A nanobody against an ATP cone protein

The target is an ATP cone domain-containing protein from Pseudomonas syringae group genomosp. 7, possibly just one domain of it. The site is mostly helical, with hydrophobic side chains among charged ones.

Target sequence: FERVQLRELMVIKKTGRKVPFNRDKLVRSFEVALRKRPVERDRIERAVSGIVRRLESSGETEISCEQIGLQVLEAMKSLDDVGFVRYAS

Starting nanobody: QVQLQESGGGLVQAGGSLRLSCAASGRLSRFTVFGWFRQAPGKEREFVAAVLSTGGLTYNADSVKGRFTISRDNAKNTVSLQMNSLKPEDTAVYYCAAIRVTYDRFDRKHYWGQGTQVTVSS

Folding the sequences together gives this model.
Amino acid sequence: FERVQLRELMVIKKTGRKVPFNRDKLVRSFEVALRKRPVERDRIERAVSGIVRRLESSGETEISCEQIGLQVLEAMKSLDDVGFVRYAS
Amino acid sequence: QVQLQESGGGLVQAGGSLRLSCAASGRLSRFTVFGWFRQAPGKEREFVAAVLSTGGLTYNADSVKGRFTISRDNAKNTVSLQMNSLKPEDTAVYYCAAIRVTYDRFDRKHYWGQGTQVTVSS
């Protein structure tokens, strides 16, 4: 028995074009910013899952890529200051 | 477009204080980070302090932690940097920045002010 409940979420690009939300893209953003940092994979996974849950619980079917960026920045600051600087810079 | 204007730089003795201010105008709704960078002669520009556009969350570089405080006045669209206990090592041109960050790491955009000189003498 396995149940995965995901809302279909569209990301609004700068051009107005809409693309599906991509969880793997979010994971990679954390991995790149945290390369060689002392942050365990489990913490990254929990941060990504937390962002996904907040997006799903918002009830919105569309979100700007900037709004996702803000959630990444908040999570990154909680994980590692160097990762935050790399991602913000 | 976005315009940023710094003020408050100058010459100050070590141990002294300065307050930098940055007036922002234009379309600010897409920016996620407001902050201050500095660049000393012959050195790379470094991130000094930031505040998220949502307010509340701030960052300070380790070299200025406890001495510098960033704040934002949303009503006036200003970002300020209170600099206390200044050291000669803080001498640099300070730039205000508005930064658009998304979850797409190749879609970053920085808007810069003209810079304001801060000189800390012994």

Numbering is sequential along each chain, not by an antibody scheme. Structures and outcomes alike are computed rather than measured, so every verdict on binding is a prediction from a modeled interface.

Initially, the nanobody's CDR2 covers the target's Leu70 to Val85 stretch, CDR1 meets target Glu66, and CDR3 reaches target Phe21 and Tyr87.

The first design makes three CDR3 changes, T102A, R105E and R108P, and ranks higher, becoming the current lead. Ala102 keeps target Cys65, Glu105 leaves target Val32, and Pro108 rests on target Ala88 and Ser89. Two hydrogen bonds to target Tyr87 disappear, while binder Tyr103 trades its bond to target Ser29 for bonds to the Asn22 and Cys65 backbone. The loop may sit better, though no single change can be credited.

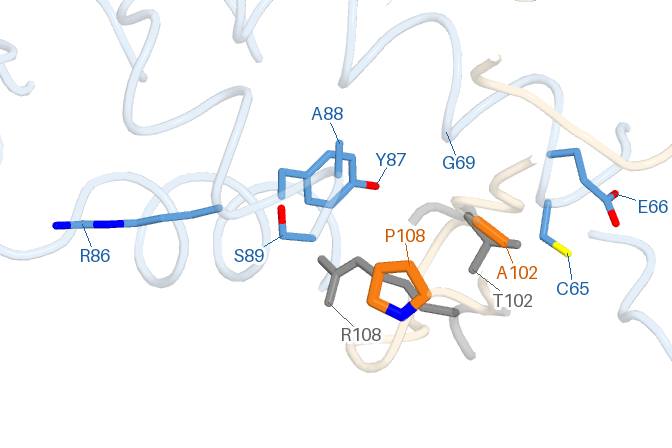
T102A and R108P near target Cys65, Tyr87 and Ala88, with old side chains gray, new ones orange and target residues blue. Only one of the repeated predictions is pictured each time, with dashes for its possible hydrogen bonds; the text counts only contacts that most of the models share.

Adding A102P, Y103I and F106W brings a large predicted loss, with no reliable placement on the target. In the current lead, Tyr103 nestles among target Val11, Phe21, Lys25, Cys65 and Ile68. Isoleucine probably lacks the reach, though proline or the bulkier tryptophan could also distort the loop.

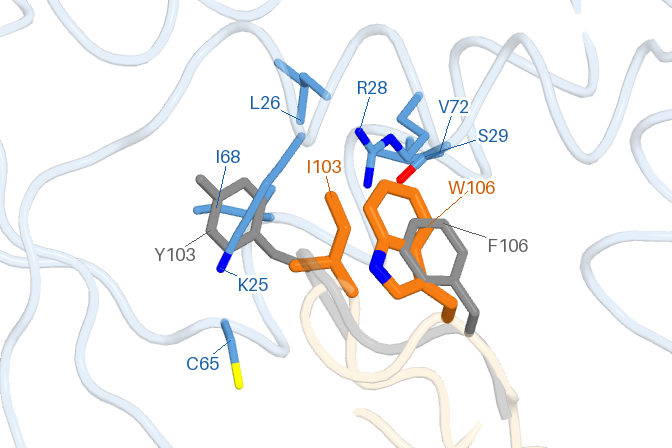
Y103I and F106W beside target Lys25, Arg28 and Ile68.

With V33S, T54A and A102T, the design ranks far lower, and its position is uncertain. Thr102 was accommodated at the start, so suspicion falls more on making Val33 polar against target Leu73 and trimming Thr54 against target Leu70.

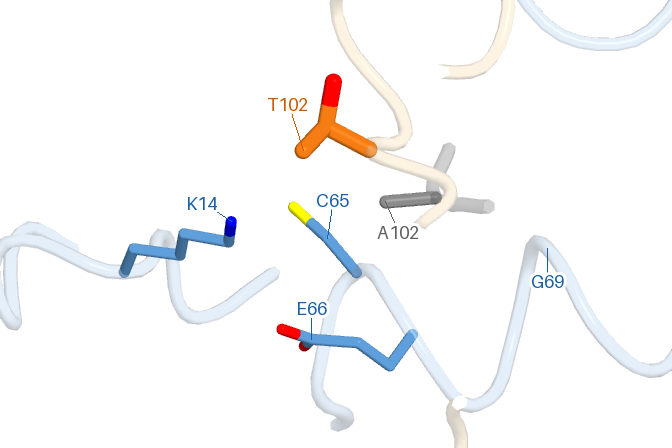
A102T near target Cys65 and Glu66.

L57D, Y59E and V101L give a large predicted loss and no dependable complex. Leu57 and Tyr59 had both leaned on target Lys77, the tyrosine also covering Asp81, Phe84 and Val85. Carboxylates would replace that packing with charge near an aspartate, while leucine might crowd target Leu73 and Tyr87.

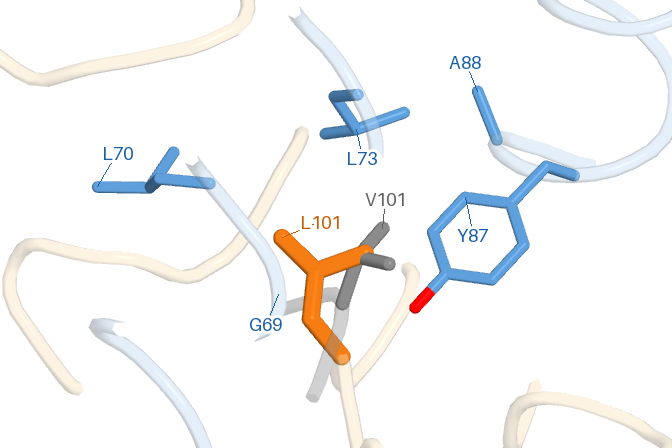
V101L beside target Leu73 and Tyr87.

The pair Y103W and H110M ranks far lower. The arrangement is unresolved, but tryptophan needs more room than tyrosine, and methionine cannot reproduce the histidine side chain's hydrogen bond to the backbone of target Ala88.

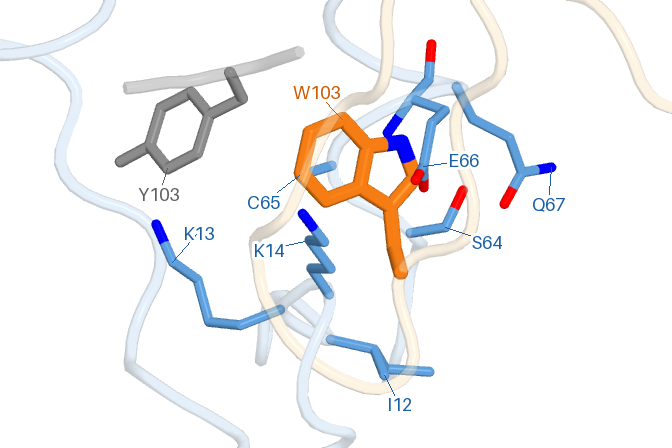
Y103W laid onto the earlier design's pose, near target Lys13, Cys65 and Glu66.

L57M, V101I and Y103E lead to a large predicted loss. There is no trustworthy geometry to inspect. The first two changes stay hydrophobic, making the likeliest problem a charge where Tyr103 had met target Val11, Phe21 and Ile68.

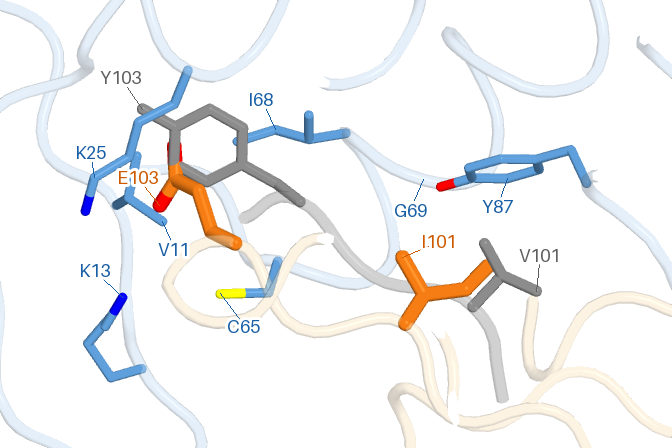
Y103E and V101I with target Val11, Ile68 and Tyr87.

Combining L52H, I99M and E105D ranks far lower and leaves the docking uncertain. Ile99 and Glu105 only graze the target, whereas Leu52 sits against target Leu70, Leu73, Glu74 and Phe84. Polar histidine plausibly suits that largely greasy patch poorly.

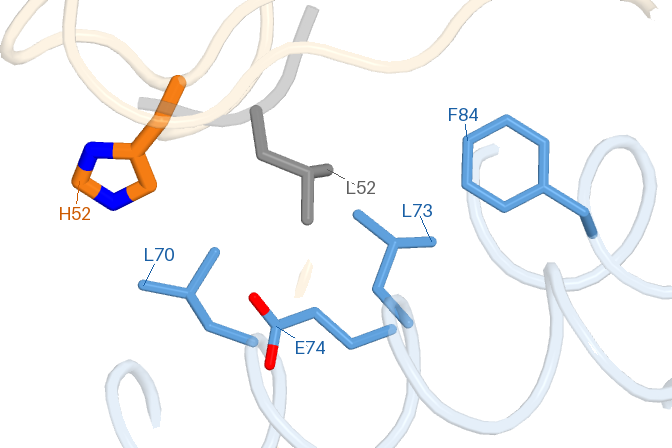
L52H among target Leu70, Leu73 and Phe84.

For R30Y, Y59V and A102I, the prediction is a large loss. Tyr30 gives up the salt bridge to target Glu66, and Val59 retains target Lys77 and Phe84 but falls short of Asp81 and Val85. Ile102 adds no partner, and its neighbor Tyr103 loses its backbone bond to target Cys65. Any of these could contribute.

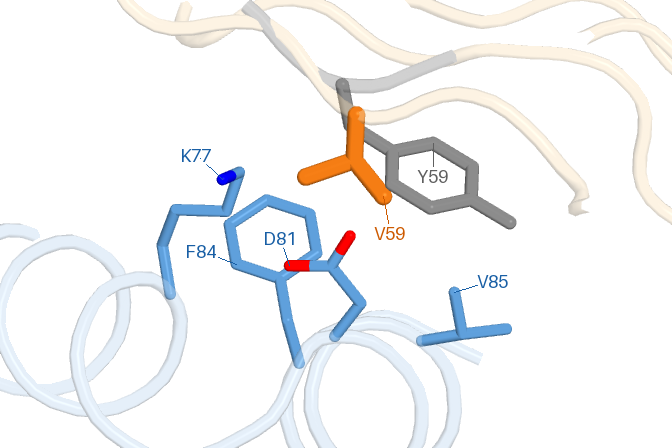
Y59V facing target Lys77, Asp81, Phe84 and Val85.

L52F, Y59R and P108H rank far lower, without a convincing fit. Phenylalanine may overfill Leu52's space, arginine would bring positive charge toward target Lys77, and histidine replaces the rigid proline that rests on target Ala88 and Ser89.

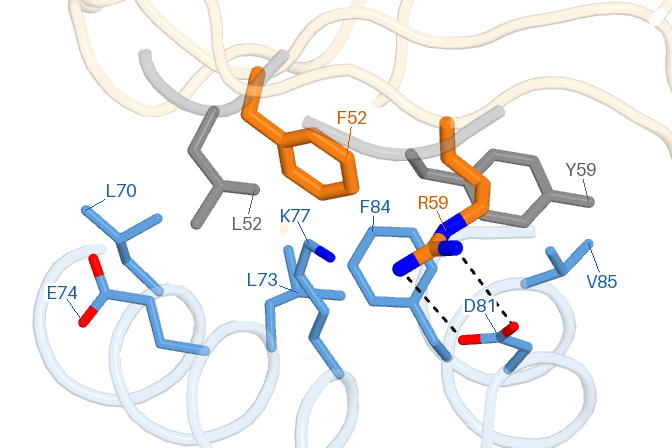
Y59R and L52F near target Leu73, Lys77 and Phe84.

V101R with A102K produces a large predicted loss, and the complex cannot be placed reliably. Val101 had touched target Leu73 and Tyr87, and Ala102 target Cys65. Two long cations probably fit badly where compact nonpolar groups sat.

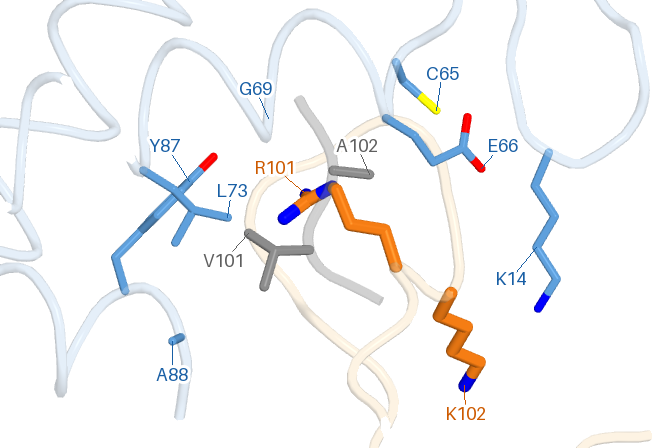
V101R and A102K laid onto the earlier design's pose, by target Cys65, Leu73 and Tyr87.

The design carrying L52H and Y103L ranks far lower, with no well-defined orientation. It disturbs both the leucine against target Phe84 and the ring against target Phe21, so either patch could account for the result.

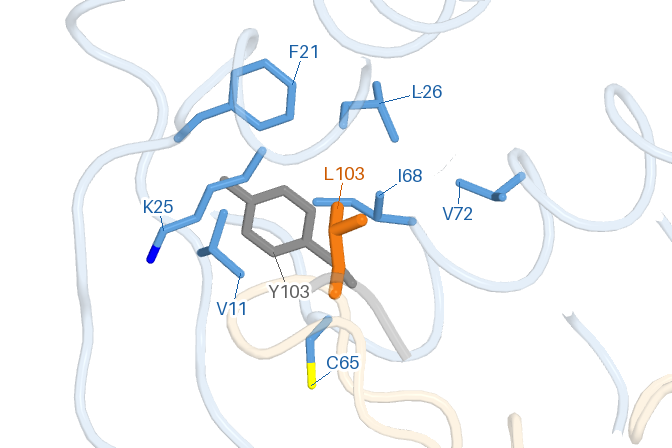
Y103L among target Val11, Phe21 and Ile68.

F31I and K109E yield a predicted gain, and both join the current lead. Lys109 had no steady partner, but Glu109 forms a salt bridge with target Lys14. Position 31 makes no steady contact either way, so charge matching is the more natural explanation, although it is not isolated. Elsewhere, binder Ala50 gains target Phe84, and binder Asp104 loses its bridge to target Lys25.

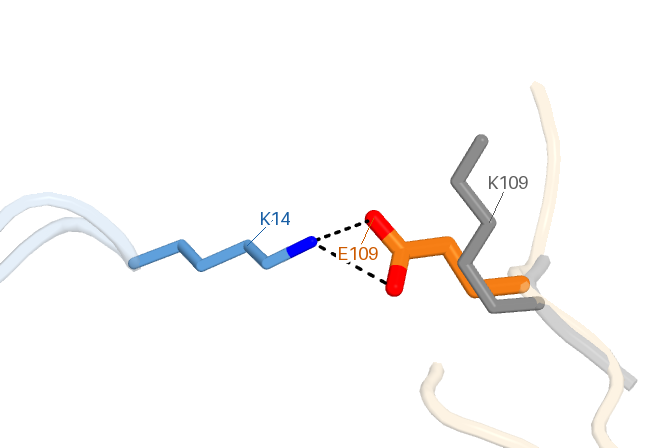
K109E beside target Lys14.

On this background, V33A, R100G and Y103F rank far lower and give no credible placement. Alanine offers less to target Leu73, glycine removes a salt bridge to target Glu66, and phenylalanine lacks the hydroxyl that bonds to the target's Asn22 backbone. Their costs cannot be separated.

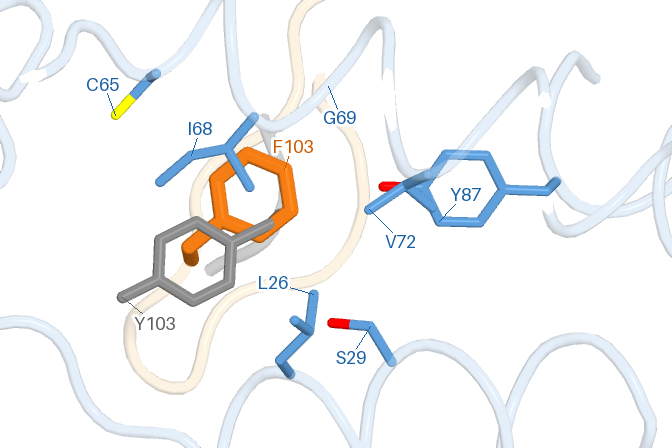
Y103F near target Leu26, Ser29 and Ile68.

R30E and L57F incur a large predicted loss. Arg30 had bonded to the backbone of target Lys13 and Lys14 and paired with Glu66; Glu30 instead faces that acid with a like charge, presumably repelling it. Phe57 keeps target Lys77 but loses Glu74.

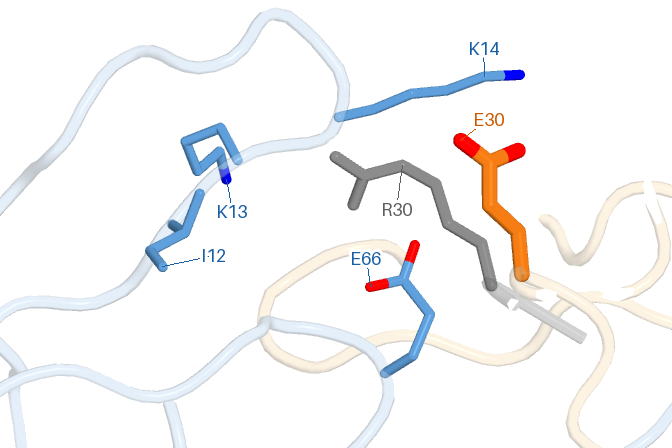
R30E near target Lys13, Lys14 and Glu66.

T32N with F34Y leaves the ranking essentially unchanged. Asn32 replaces packing against target Glu66 with a hydrogen bond to its backbone and adds target Leu73, while position 34 stays off the interface. The new bond may only repay the cost of stripping water from an amide.

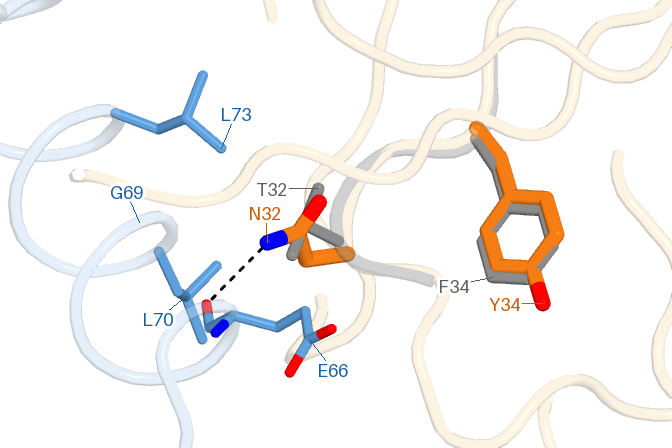
T32N and F34Y with target Glu66, Leu70 and Leu73.

R30S and T32N rank about level with the current lead, which stays. Ser30 still touches target Glu66 but lacks arginine's salt bridge and hydrogen bonds, and Asn32 behaves as before. Unless asparagine compensates, that bridge looks dispensable, suggesting that the R30E design suffered from repulsion or from Phe57.

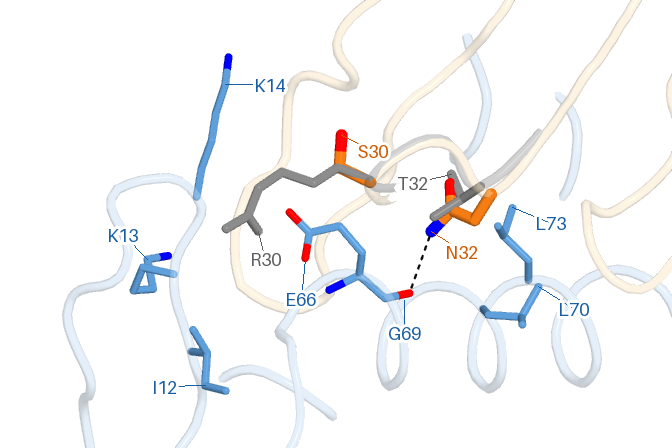
T32N and R30S near target Lys14, Glu66 and Leu70.

Y103S and P108F rank far lower, with no reliable complex. Serine would vacate the space against target Phe21 and Ile68, and phenylalanine may crowd target Ala88 and Ser89, where the compact proline rests.

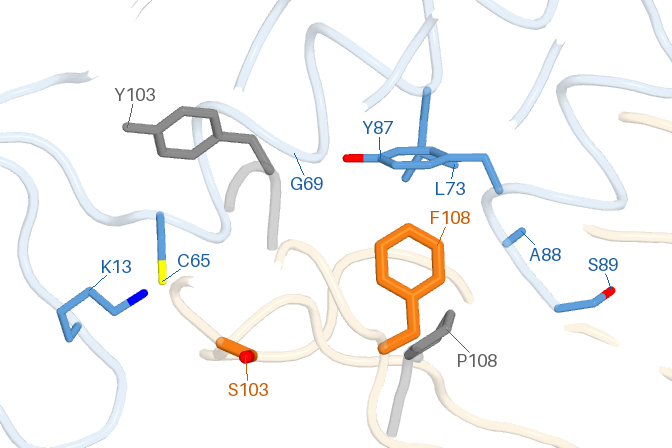
Y103S and P108F laid onto the earlier design's pose, near target Cys65, Ala88 and Ser89.

Together, T32N, F106P and D107R bring a predicted gain, and all three are carried forward. Asn32 again bonds to the target's Glu66 backbone, but it brought no clear benefit in earlier combinations. Positions 106 and 107 have no steady target partner before or after, so the contacts do not explain the result; an effect on CDR3's shape is possible.

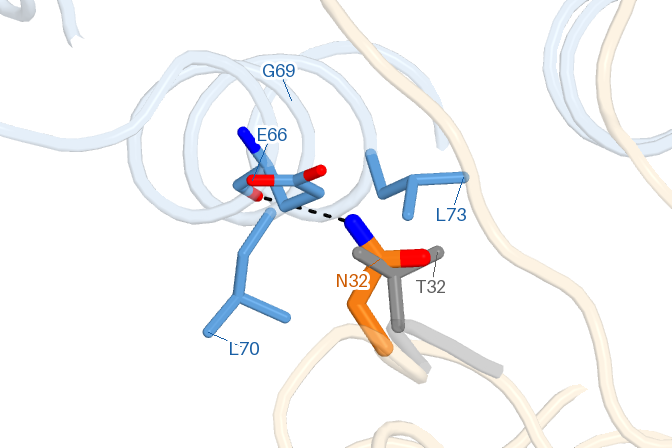
T32N beside target Glu66, Leu70 and Leu73.

T54H, T58E and Y103W rank lower. His54 gains a hydrogen bond to target Glu74, and position 58 still only brushes target Lys77. Trp103 keeps most of tyrosine's contacts but loses target Val11 and the bond to Asn22. Nearby, binder Asp104 loses packing and Glu105 its salt bridge to target Lys13, suggesting that the larger ring displaces the loop.

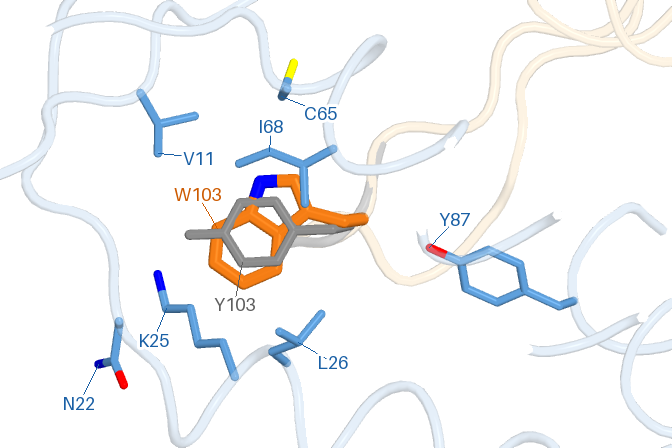
Y103W among target Val11, Asn22 and Lys25.

The best design overall carries F31I, T32N, T102A, R105E, F106P, D107R, R108P and K109E. It ranks far higher than the start, with a confidently predicted interface.

Final nanobody: QVQLQESGGGLVQAGGSLRLSCAASGRLSRINVFGWFRQAPGKEREFVAAVLSTGGLTYNADSVKGRFTISRDNAKNTVSLQMNSLKPEDTAVYYCAAIRVAYDEPRPEHYWGQGTQVTVSS

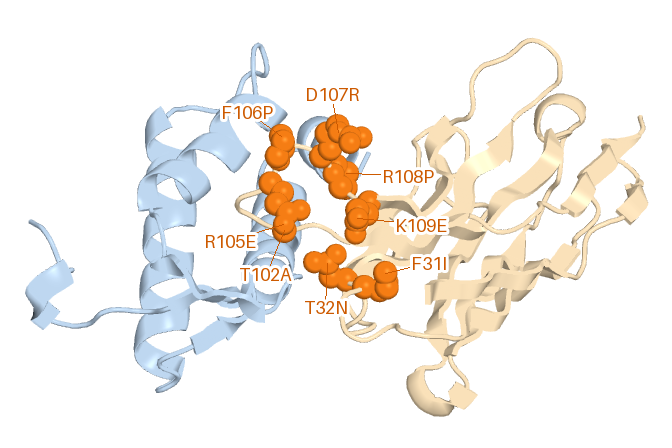
The final complex, with the target pale blue, the binder pale orange and side chains that differ from the start as orange spheres.

The predictions favor a tyrosine at binder position 103, packing among target Val11, Phe21, Leu26 and Ile68 and bonding to the Asn22 backbone. Every design replacing it ranks lower, though always with other changes. They also favor compact nonpolar neighbors, Val101, Ala102 and Pro108, and binder Val33, Leu52, Leu57 and Tyr59 over the surface around target Leu73, Lys77 and Phe84. Acids at binder positions 104, 105 and 109 complement target Lys13 and Lys14, while position 30 appears to accept arginine or serine. The predictions argue against an acid facing target Glu66, charge or polarity in the hydrophobic patches, and extra bulk at binder positions 101 to 103.